Fitting an antibody to PHIKZ252

An aspartate stood out on one helix of the target, PHIKZ252, paired with an arginine from the starting antibody Fv and flanked by hydrophobic patches. Every interface described here came from a model, and every effect on binding was predicted from those structures rather than measured.

The target sequence: MKYVFSLIITMVAMSVNAQPVTVSSCYVLHSLAKNMVQFYTNGGEPLEMYAILQDELSIAIDKNQSDKALAINIALDNVDVIYQNLTDPALKLLAKSEGSDLGEMLTEKLSNGCFNIVGEELYDN

The starting antibody: VH: QVQLQQSGPRLVRPSQTLSLTCAISGDSINSKIIYWSWIRQSPSRGLEWLGRTTPVYEGLNDYAVSVKSRITVNPDTSRNQFTLQLNSVTPEDTALYYCARSRRVTSPFDIWGQGTLVTVSS VL: QSALTQPASVSGSPGQSITISCTGTSSDIGLGNYVSWYQQHPDKAPKVLLYEVSKRPSGVSSRFSGSKSGNTASLTISGLQAEDQADYHCSSYAVLRGQVFGGGTKLTVL

Modelled complex:
Amino acid sequence: MKYVFSLIITMVAMSVNAQPVTVSSCYVLHSLAKNMVQFYTNGGEPLEMYAILQDELSIAIDKNQSDKALAINIALDNVDVIYQNLTDPALKLLAKSEGSDLGEMLTEKLSNGCFNIVGEELYDN
Amino acid sequence: QVQLQQSGPRLVRPSQTLSLTCAISGDSINSKIIYWSWIRQSPSRGLEWLGRTTPVYEGLNDYAVSVKSRITVNPDTSRNQFTLQLNSVTPEDTALYYCARSRRVTSPFDIWGQGTLVTVSS
Amino acid sequence: QSALTQPASVSGSPGQSITISCTGTSSDIGLGNYVSWYQQHPDKAPKVLLYEVSKRPSGVSSRFSGSKSGNTASLTISGLQAEDQADYHCSSYAVLRGQVFGGGTKLTVL
Repeated sequence: MKYVFSLIITMVAMSVNAQPVTVSSCYVLHSLAKNMVQFYTNGGEPLEMYAILQDELSIAIDKNQSDKALAINIALDNVDVIYQNLTDPALKLLAKSEGSDLGEMLTEKLSNGCFNIVGEELYDN
Repeated sequence: QVQLQQSGPRLVRPSQTLSLTCAISGDSINSKIIYWSWIRQSPSRGLEWLGRTTPVYEGLNDYAVSVKSRITVNPDTSRNQFTLQLNSVTPEDTALYYCARSRRVTSPFDIWGQGTLVTVSS
Repeated sequence: QSALTQPASVSGSPGQSITISCTGTSSDIGLGNYVSWYQQHPDKAPKVLLYEVSKRPSGVSSRFSGSKSGNTASLTISGLQAEDQADYHCSSYAVLRGQVFGGGTKLTVL
């Protein structure tokens, strides 16, 4: 797997190394964030989520799905942050007092953050 | 070129708040794609990451569990710097404190400040 | 207690190759976690040598190489030189614990 993706990435590496965040990546990230929140709410653990996302990343790279691969990388960077904030008693209490769904709030923060950086180059050397 | 210049007191009494500042030149604290961290080093525990700014998800905290109850890391956009505040310090907090940059949560810390040795004692 | 285990010291002679190990668990090294290595000379801040297990930043000698197998990452220094005498730290991203470091390895060049 790594050998095949190294060859493909090296052949495409000049365009992939300058890979900007796209609107498409951010819609994928929104879906990933929702899935992550649902997974944790159903009792899933961050280590399991990390493993799932690493497998999905490998598949996205194998299929040359660069927008999806970028979104998965952003999700990987936020496995801990989403979990820790989703399970934080103070944030749970704050969301409840405001009549807000904490999971939706975290999902929107991550996806809105992604939309705010459309056009930026991420994960370059 | 990016440089990080640290400032702050070198001696802090137990139970007080340790406050350090990291001034950034050649880069911007407002970057949405760069993380700014505090790391400390002591003979007994080696290097320890303490916490970082969260440019993608403003208003959320990303701190090491060991200090989460006592730490605050704040950007200061008007001065292009960020700060560390560590409350209720004990002699166990005596260490050489660094600020550092990374381009990804999992990326290496590629730019470091000069270090500030902070001693916590009466 | 450091999360990652490194030997406290290692030594070698000029021209030799040496390897420094960094051992953790599946949660901090074994699950595709990226590993970084830092060189630290006395009274200096750490300097990145390797990232993403085996990648070298611009300006880092090809004498430094890295690998990972199971729960152990390795830094290899070939063609050992006097200026390689320093402390070496490994680091990884550990789920729920953030960035974690090894205890450091003092390399002596004899």

Numbering ran sequentially along each chain. Antibody residues are marked heavy or light, and unmarked ones belong to the target. Each mutant was compared with the parent sequence, the best design up to that point.

The first mutant, heavy Ile33Arg + Val56Trp, came out far behind in the prediction. Heavy Ile33, in CDR-H1, had rested against Glu120 and Leu122, and heavy Val56, in CDR-H2, against Gly113. No reliable pose emerged, so crowding by the larger side chains was only a possibility.

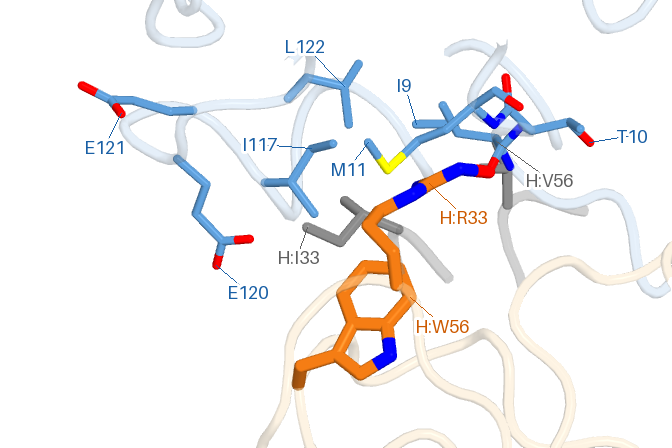
Heavy Ile33Arg + Val56Trp near Ile117, Glu120 and Leu122, with old side chains gray, new ones orange and target residues blue. The close-ups each come from a single predicted structure, whose polar contacts are dashed; some don't hold up in repeat predictions, and the text doesn't count them.

Heavy Ile33Thr + Ile34Pro + light Val95Ile also fell far behind, without a settled pose. Heavy Ile34 had made no steady contact, while light Val95, in CDR-L3, had met Pro46, Leu47 and Tyr50. Threonine offered Leu122 less hydrophobic surface, and proline may have distorted CDR-H1.

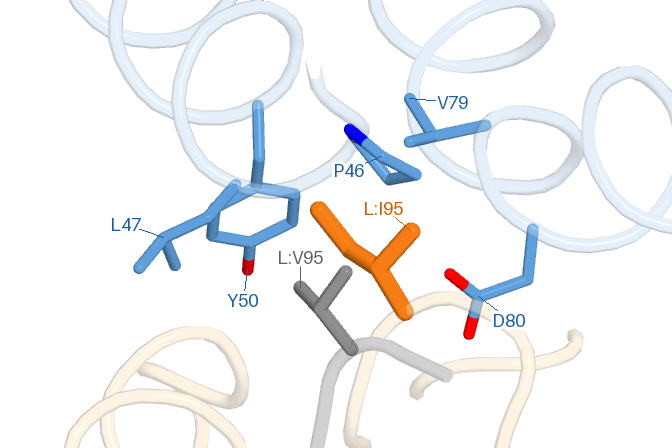
Light Val95Ile, overlaid on the parent pose, near Pro46, Leu47 and Tyr50.

The prediction put heavy Ile33Thr + Arg104Gly + light Leu31Phe far behind. Heavy Arg104, in CDR-H3, had formed the salt bridge to that helical aspartate, Asp77, hydrogen-bonded to Asn73 and leaned on Tyr123. Light Leu31, in CDR-L1, had touched Leu47. Glycine removed the arginine's whole side chain, perhaps one reason the pose became uncertain.

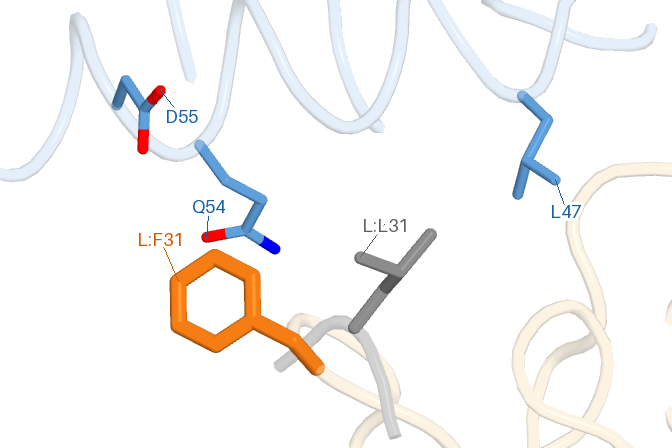
Light Leu31Phe, overlaid on the parent pose, near Leu47 and Gln54.

Heavy Leu60His + Arg104Lys came out far behind too, and could not be placed reliably. Heavy Leu60, in CDR-H2, had nestled among Asn85, Leu106 and Lys109, where polar histidine may have fitted poorly. Lysine kept the charge but lacked arginine's broad hydrogen-bonding group.

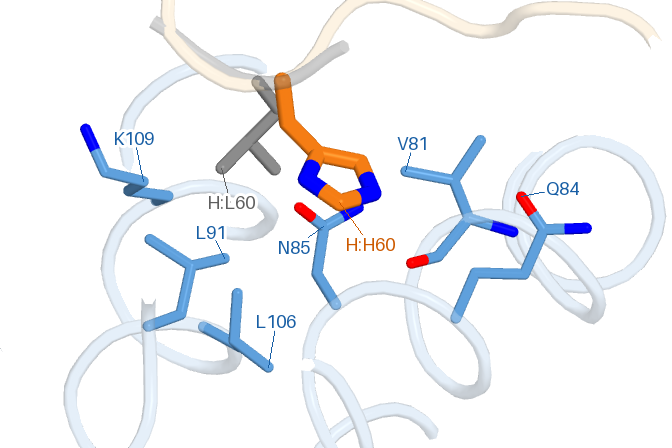
Heavy Leu60His, overlaid on the parent pose, near Asn85, Leu106 and Lys109.

With heavy Ile33Met + light Leu31Phe, the design again landed far behind. The side chains that had faced Leu122 and Leu47 stayed hydrophobic, yet no dependable pose formed, suggesting that shape mattered as well.

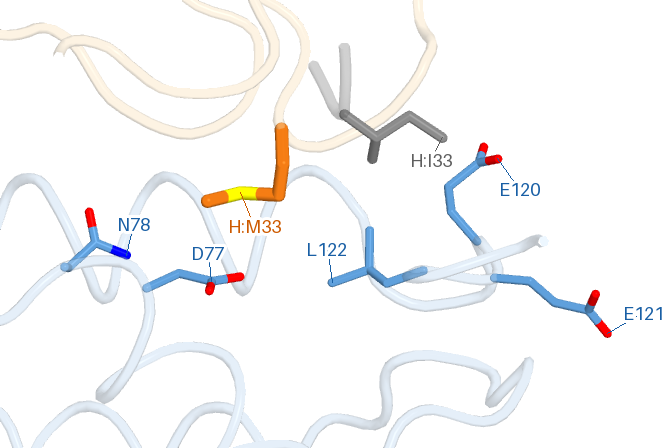
Heavy Ile33Met near Glu120, Glu121 and Leu122.

Heavy Tyr57Arg + light Tyr93Phe trailed far behind in the prediction. Heavy Tyr57, in CDR-H2, had covered Asn78, Val81 and Leu110, a partly greasy surface perhaps unsuited to a charge. In CDR-L3, phenylalanine lacked the hydroxyl of light Tyr93, which had hydrogen-bonded to Asp80. The new pose was unresolved.

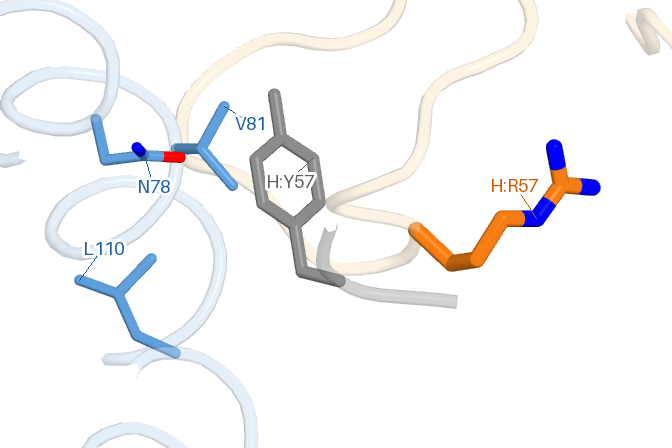
Heavy Tyr57Arg, overlaid on the parent pose, near Asn78, Val81 and Leu110.

Next, heavy Ile33Thr + light Val95Ile came out far behind, again without a trustworthy pose. The earlier proline was therefore not needed for such a loss. Thinner packing at Leu122 or extra bulk beside Tyr50 could have sufficed.

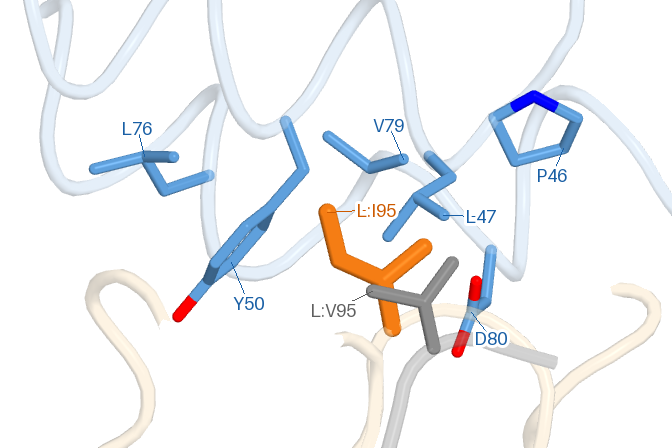
Light Val95Ile, overlaid on the parent pose, near Leu47, Tyr50 and Leu76.

Heavy Lys32Phe + Arg104Ser finished far behind the parent sequence. Heavy Lys32, in CDR-H1, had lain against Ile117. Removing two positive charges near an acidic surface plausibly hurt, though no clear pose supported that reading.

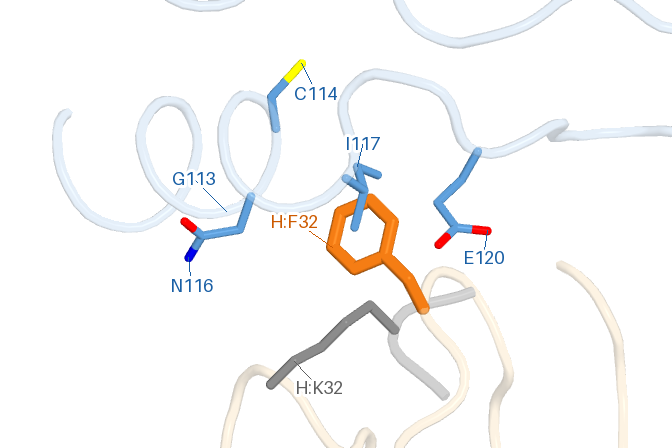
Heavy Lys32Phe, overlaid on the parent pose, near Ile117 and Glu120.

Heavy Leu60Ile + Arg104Ser came out behind, though less severely. Isoleucine altered the branching beside Leu106, and serine was probably too short to replace arginine's contacts. The pose was doubtful, and the starting antibody remained the parent sequence.

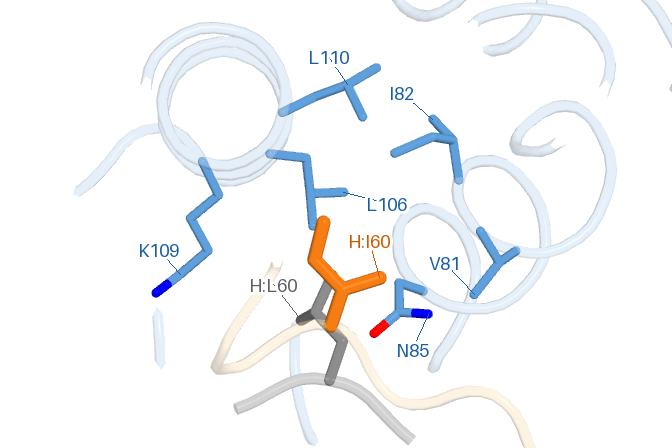
Heavy Leu60Ile near Asn85, Leu106 and Lys109.

Light Leu31Phe + Tyr93Arg came out ahead in the prediction and became the parent sequence. In a shifted pose, light Phe31 kept Leu47 and added Ile8 and Tyr50, while light Arg93 only grazed Asp80 and Val81. Heavy Arg104 lost its bonds to Asn73 and Asp77, so those were evidently dispensable. Wider aromatic packing may have compensated. The same phenylalanine had appeared in two losing mutants, but both had also replaced heavy Ile33.

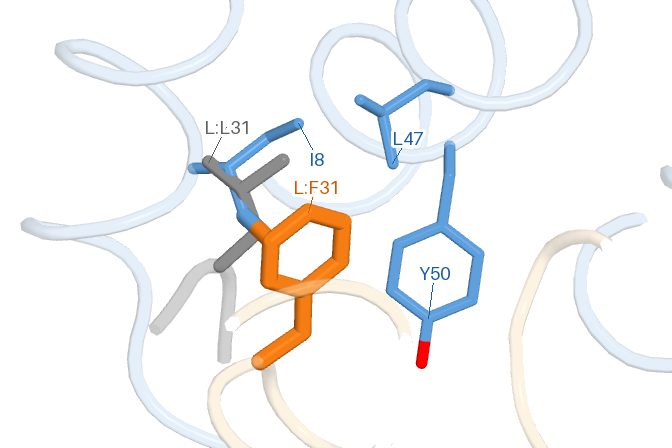
Light Leu31Phe near Ile8, Leu47 and Tyr50.

Heavy Val56Ile + light Val95Thr moved ahead again, and both changes were kept. Heavy Ile56 stayed on Gly113 but let go of Ile117, while light Thr95 added Pro46 to Leu47 and Tyr50. Nearby, light Arg93 gained a hydrogen bond to Tyr50, and light Phe31 a backbone hydrogen bond to Gln54. Threonine, valine's polar look-alike, may have helped these loops settle.

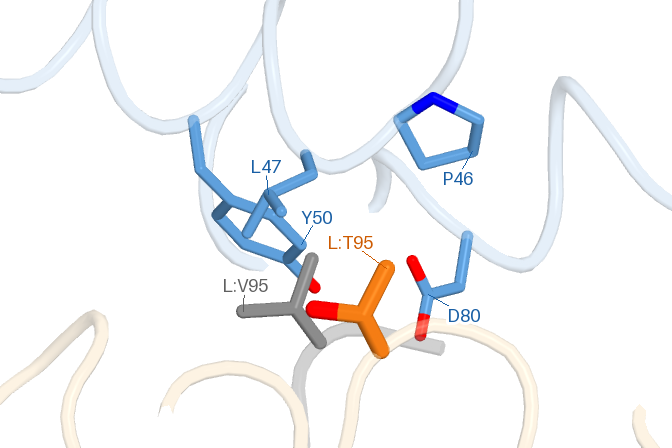
Light Val95Thr near Pro46, Leu47 and Tyr50.

The prediction placed heavy Lys32Phe + Arg104His behind this parent sequence. Heavy Phe32 retained Ile117 but lost lysine's contact with Glu120 and its hydrogen bond to the Asn116 backbone. Heavy His104 left Tyr123 and merely brushed Asp77 and Leu122. Rings seemed poor substitutes for long, basic side chains here.

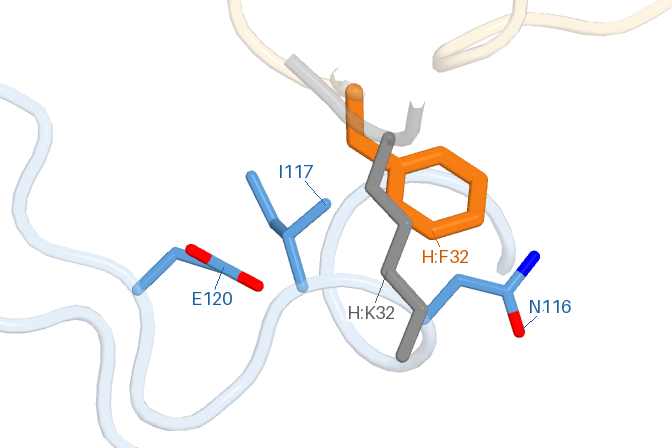
Heavy Lys32Phe near Asn116, Ile117 and Glu120.

Heavy Asn61Gln + light Asn33Ser came out far behind. In CDR-H2, heavy Gln61 lost only a glancing touch on Val81, and in CDR-L1, light Ser33 picked up Ala13. The cost may have been indirect: light Arg93 traded Tyr50 for a salt bridge with Asp80, and light Phe31 lost its bond to Gln54.

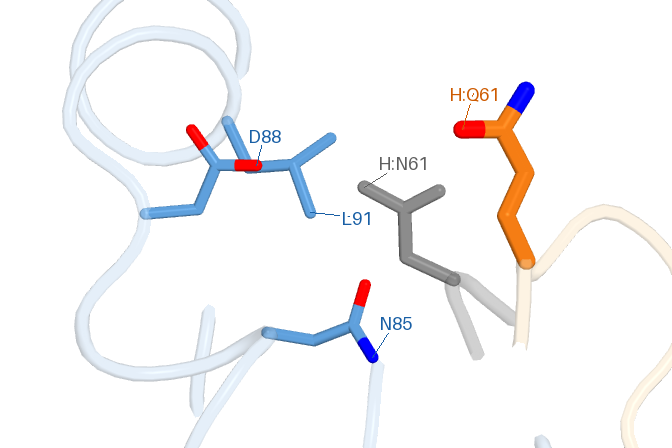
Heavy Asn61Gln near Asn85, Asp88 and Leu91.

Heavy Arg52Thr + light Gly30Val ran about level in the prediction and was not kept. Neither residue at the heavy position, in CDR-H2, steadily touched the target, whereas light Val30 gave CDR-L1 a new contact with Tyr50. As the pose moved, heavy Tyr57 gained Val81 and Ile82 while heavy Lys32 lost Asn116 and Glu120, perhaps an even exchange.

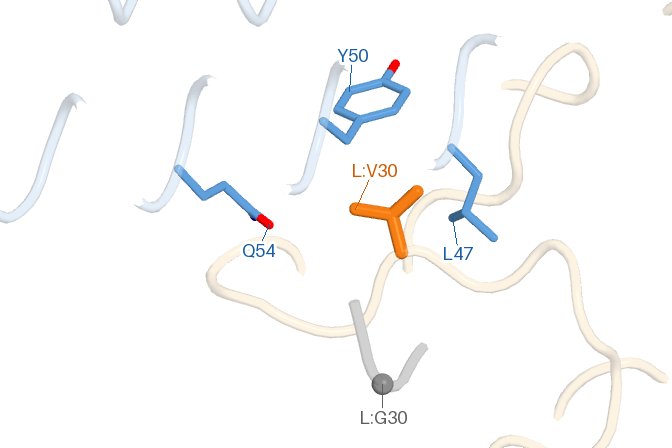
Light Gly30Val near Leu47, Tyr50 and Gln54, with the old binder overlaid on the new pose.

Light Gly32Arg + Ala94Tyr + Leu96Val came out ahead and was carried forward. The glycine and alanine had only skimmed Gln54 and Asp80, respectively. Now, in a shifted pose, light Arg32 formed a salt bridge with Asp77 and a hydrogen bond to Asn73, light Tyr94 hydrogen-bonded to Asp77, and both pressed against Leu76. The smaller light Val96 held Pro46 and added Leu47, giving up Asp80, Tyr83 and Gln84. Heavy Arg104 also gained a salt bridge with Asp124. Better pairing of these aspartates probably helped, although no single change could be credited.

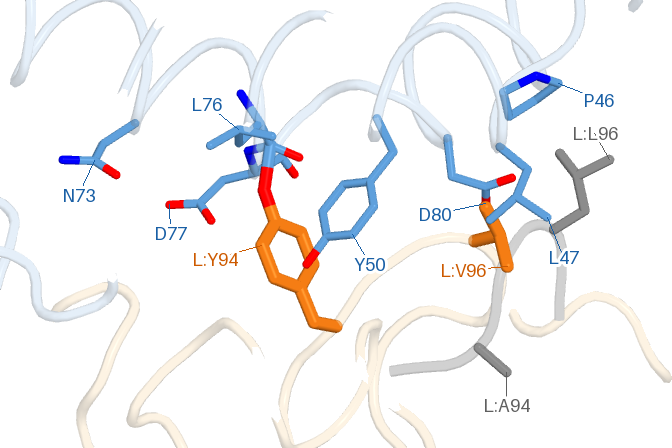
Light Ala94Tyr + Leu96Val near Pro46, Leu47, Leu76 and Asp77.

Heavy Tyr57Pro + Leu60Phe + light Thr95Gln dropped far behind in the prediction. Heavy Pro57 kept Leu110 and exchanged Gly113 for Val81 and Lys109. Heavy Phe60 kept Lys109 and left Val81 for Ile82, Asn85 and Leu106. Light Gln95 reached Leu47, where threonine had only grazed Tyr50 and Asp80. But the pose shifted, breaking backbone hydrogen bonds from heavy Glu58 to Lys109 and heavy Val105 to Leu122, which may have outweighed the new packing.

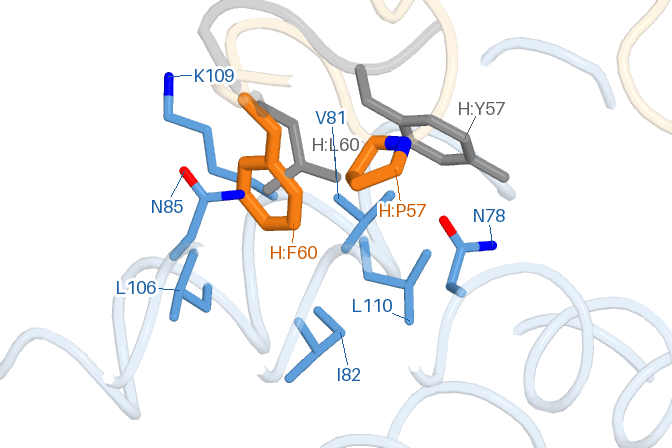
Heavy Tyr57Pro + Leu60Phe near Val81, Leu106, Lys109 and Leu110.

The best design overall carried heavy Val56Ile with light Leu31Phe + Gly32Arg + Tyr93Arg + Ala94Tyr + Val95Thr + Leu96Val. It came out far ahead of the start in the prediction, with a confidently modelled interface.

Its sequence: VH: QVQLQQSGPRLVRPSQTLSLTCAISGDSINSKIIYWSWIRQSPSRGLEWLGRTTPIYEGLNDYAVSVKSRITVNPDTSRNQFTLQLNSVTPEDTALYYCARSRRVTSPFDIWGQGTLVTVSS VL: QSALTQPASVSGSPGQSITISCTGTSSDIGFRNYVSWYQQHPDKAPKVLLYEVSKRPSGVSSRFSGSKSGNTASLTISGLQAEDQADYHCSSRYTVRGQVFGGGTKLTVL

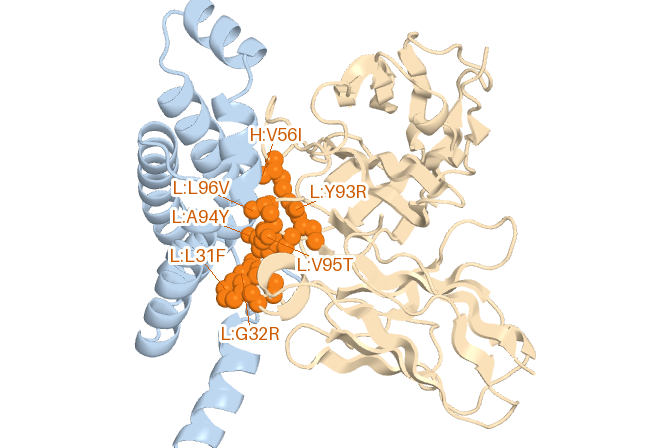
The final complex, with the target pale blue, the binder pale orange and side chains that differ from the start as orange spheres.

So what did this target want? On the light chain, the predictions favored an aromatic ring, light Phe31, against Met14, Tyr50, Gln54, Leu57 and Leu76, and a small hydrophobe, light Val96, against Pro46 and Leu47. Around Asp77 they favored a positive charge and hydrogen-bond donors, supplied by light Arg32, light Tyr34 and light Tyr94.

On the heavy chain, they favored long, basic side chains facing the acidic loop, with heavy Lys32 at Glu120 and heavy Arg104 at Asp124, alongside the backbone pairing of heavy Val105 with Leu122. Hydrophobic packing came from heavy Ile33 on Ile117 and Leu122, and from heavy Ile56, heavy Tyr57 and heavy Leu60 along the helices.

The predictions argued against replacing heavy Lys32, heavy Ile33, heavy Tyr57, heavy Leu60 or heavy Arg104, and against gaining packing at the expense of backbone hydrogen bonds. Every mutant that altered one of those residues came out behind, though always with other changes that could have shared the blame.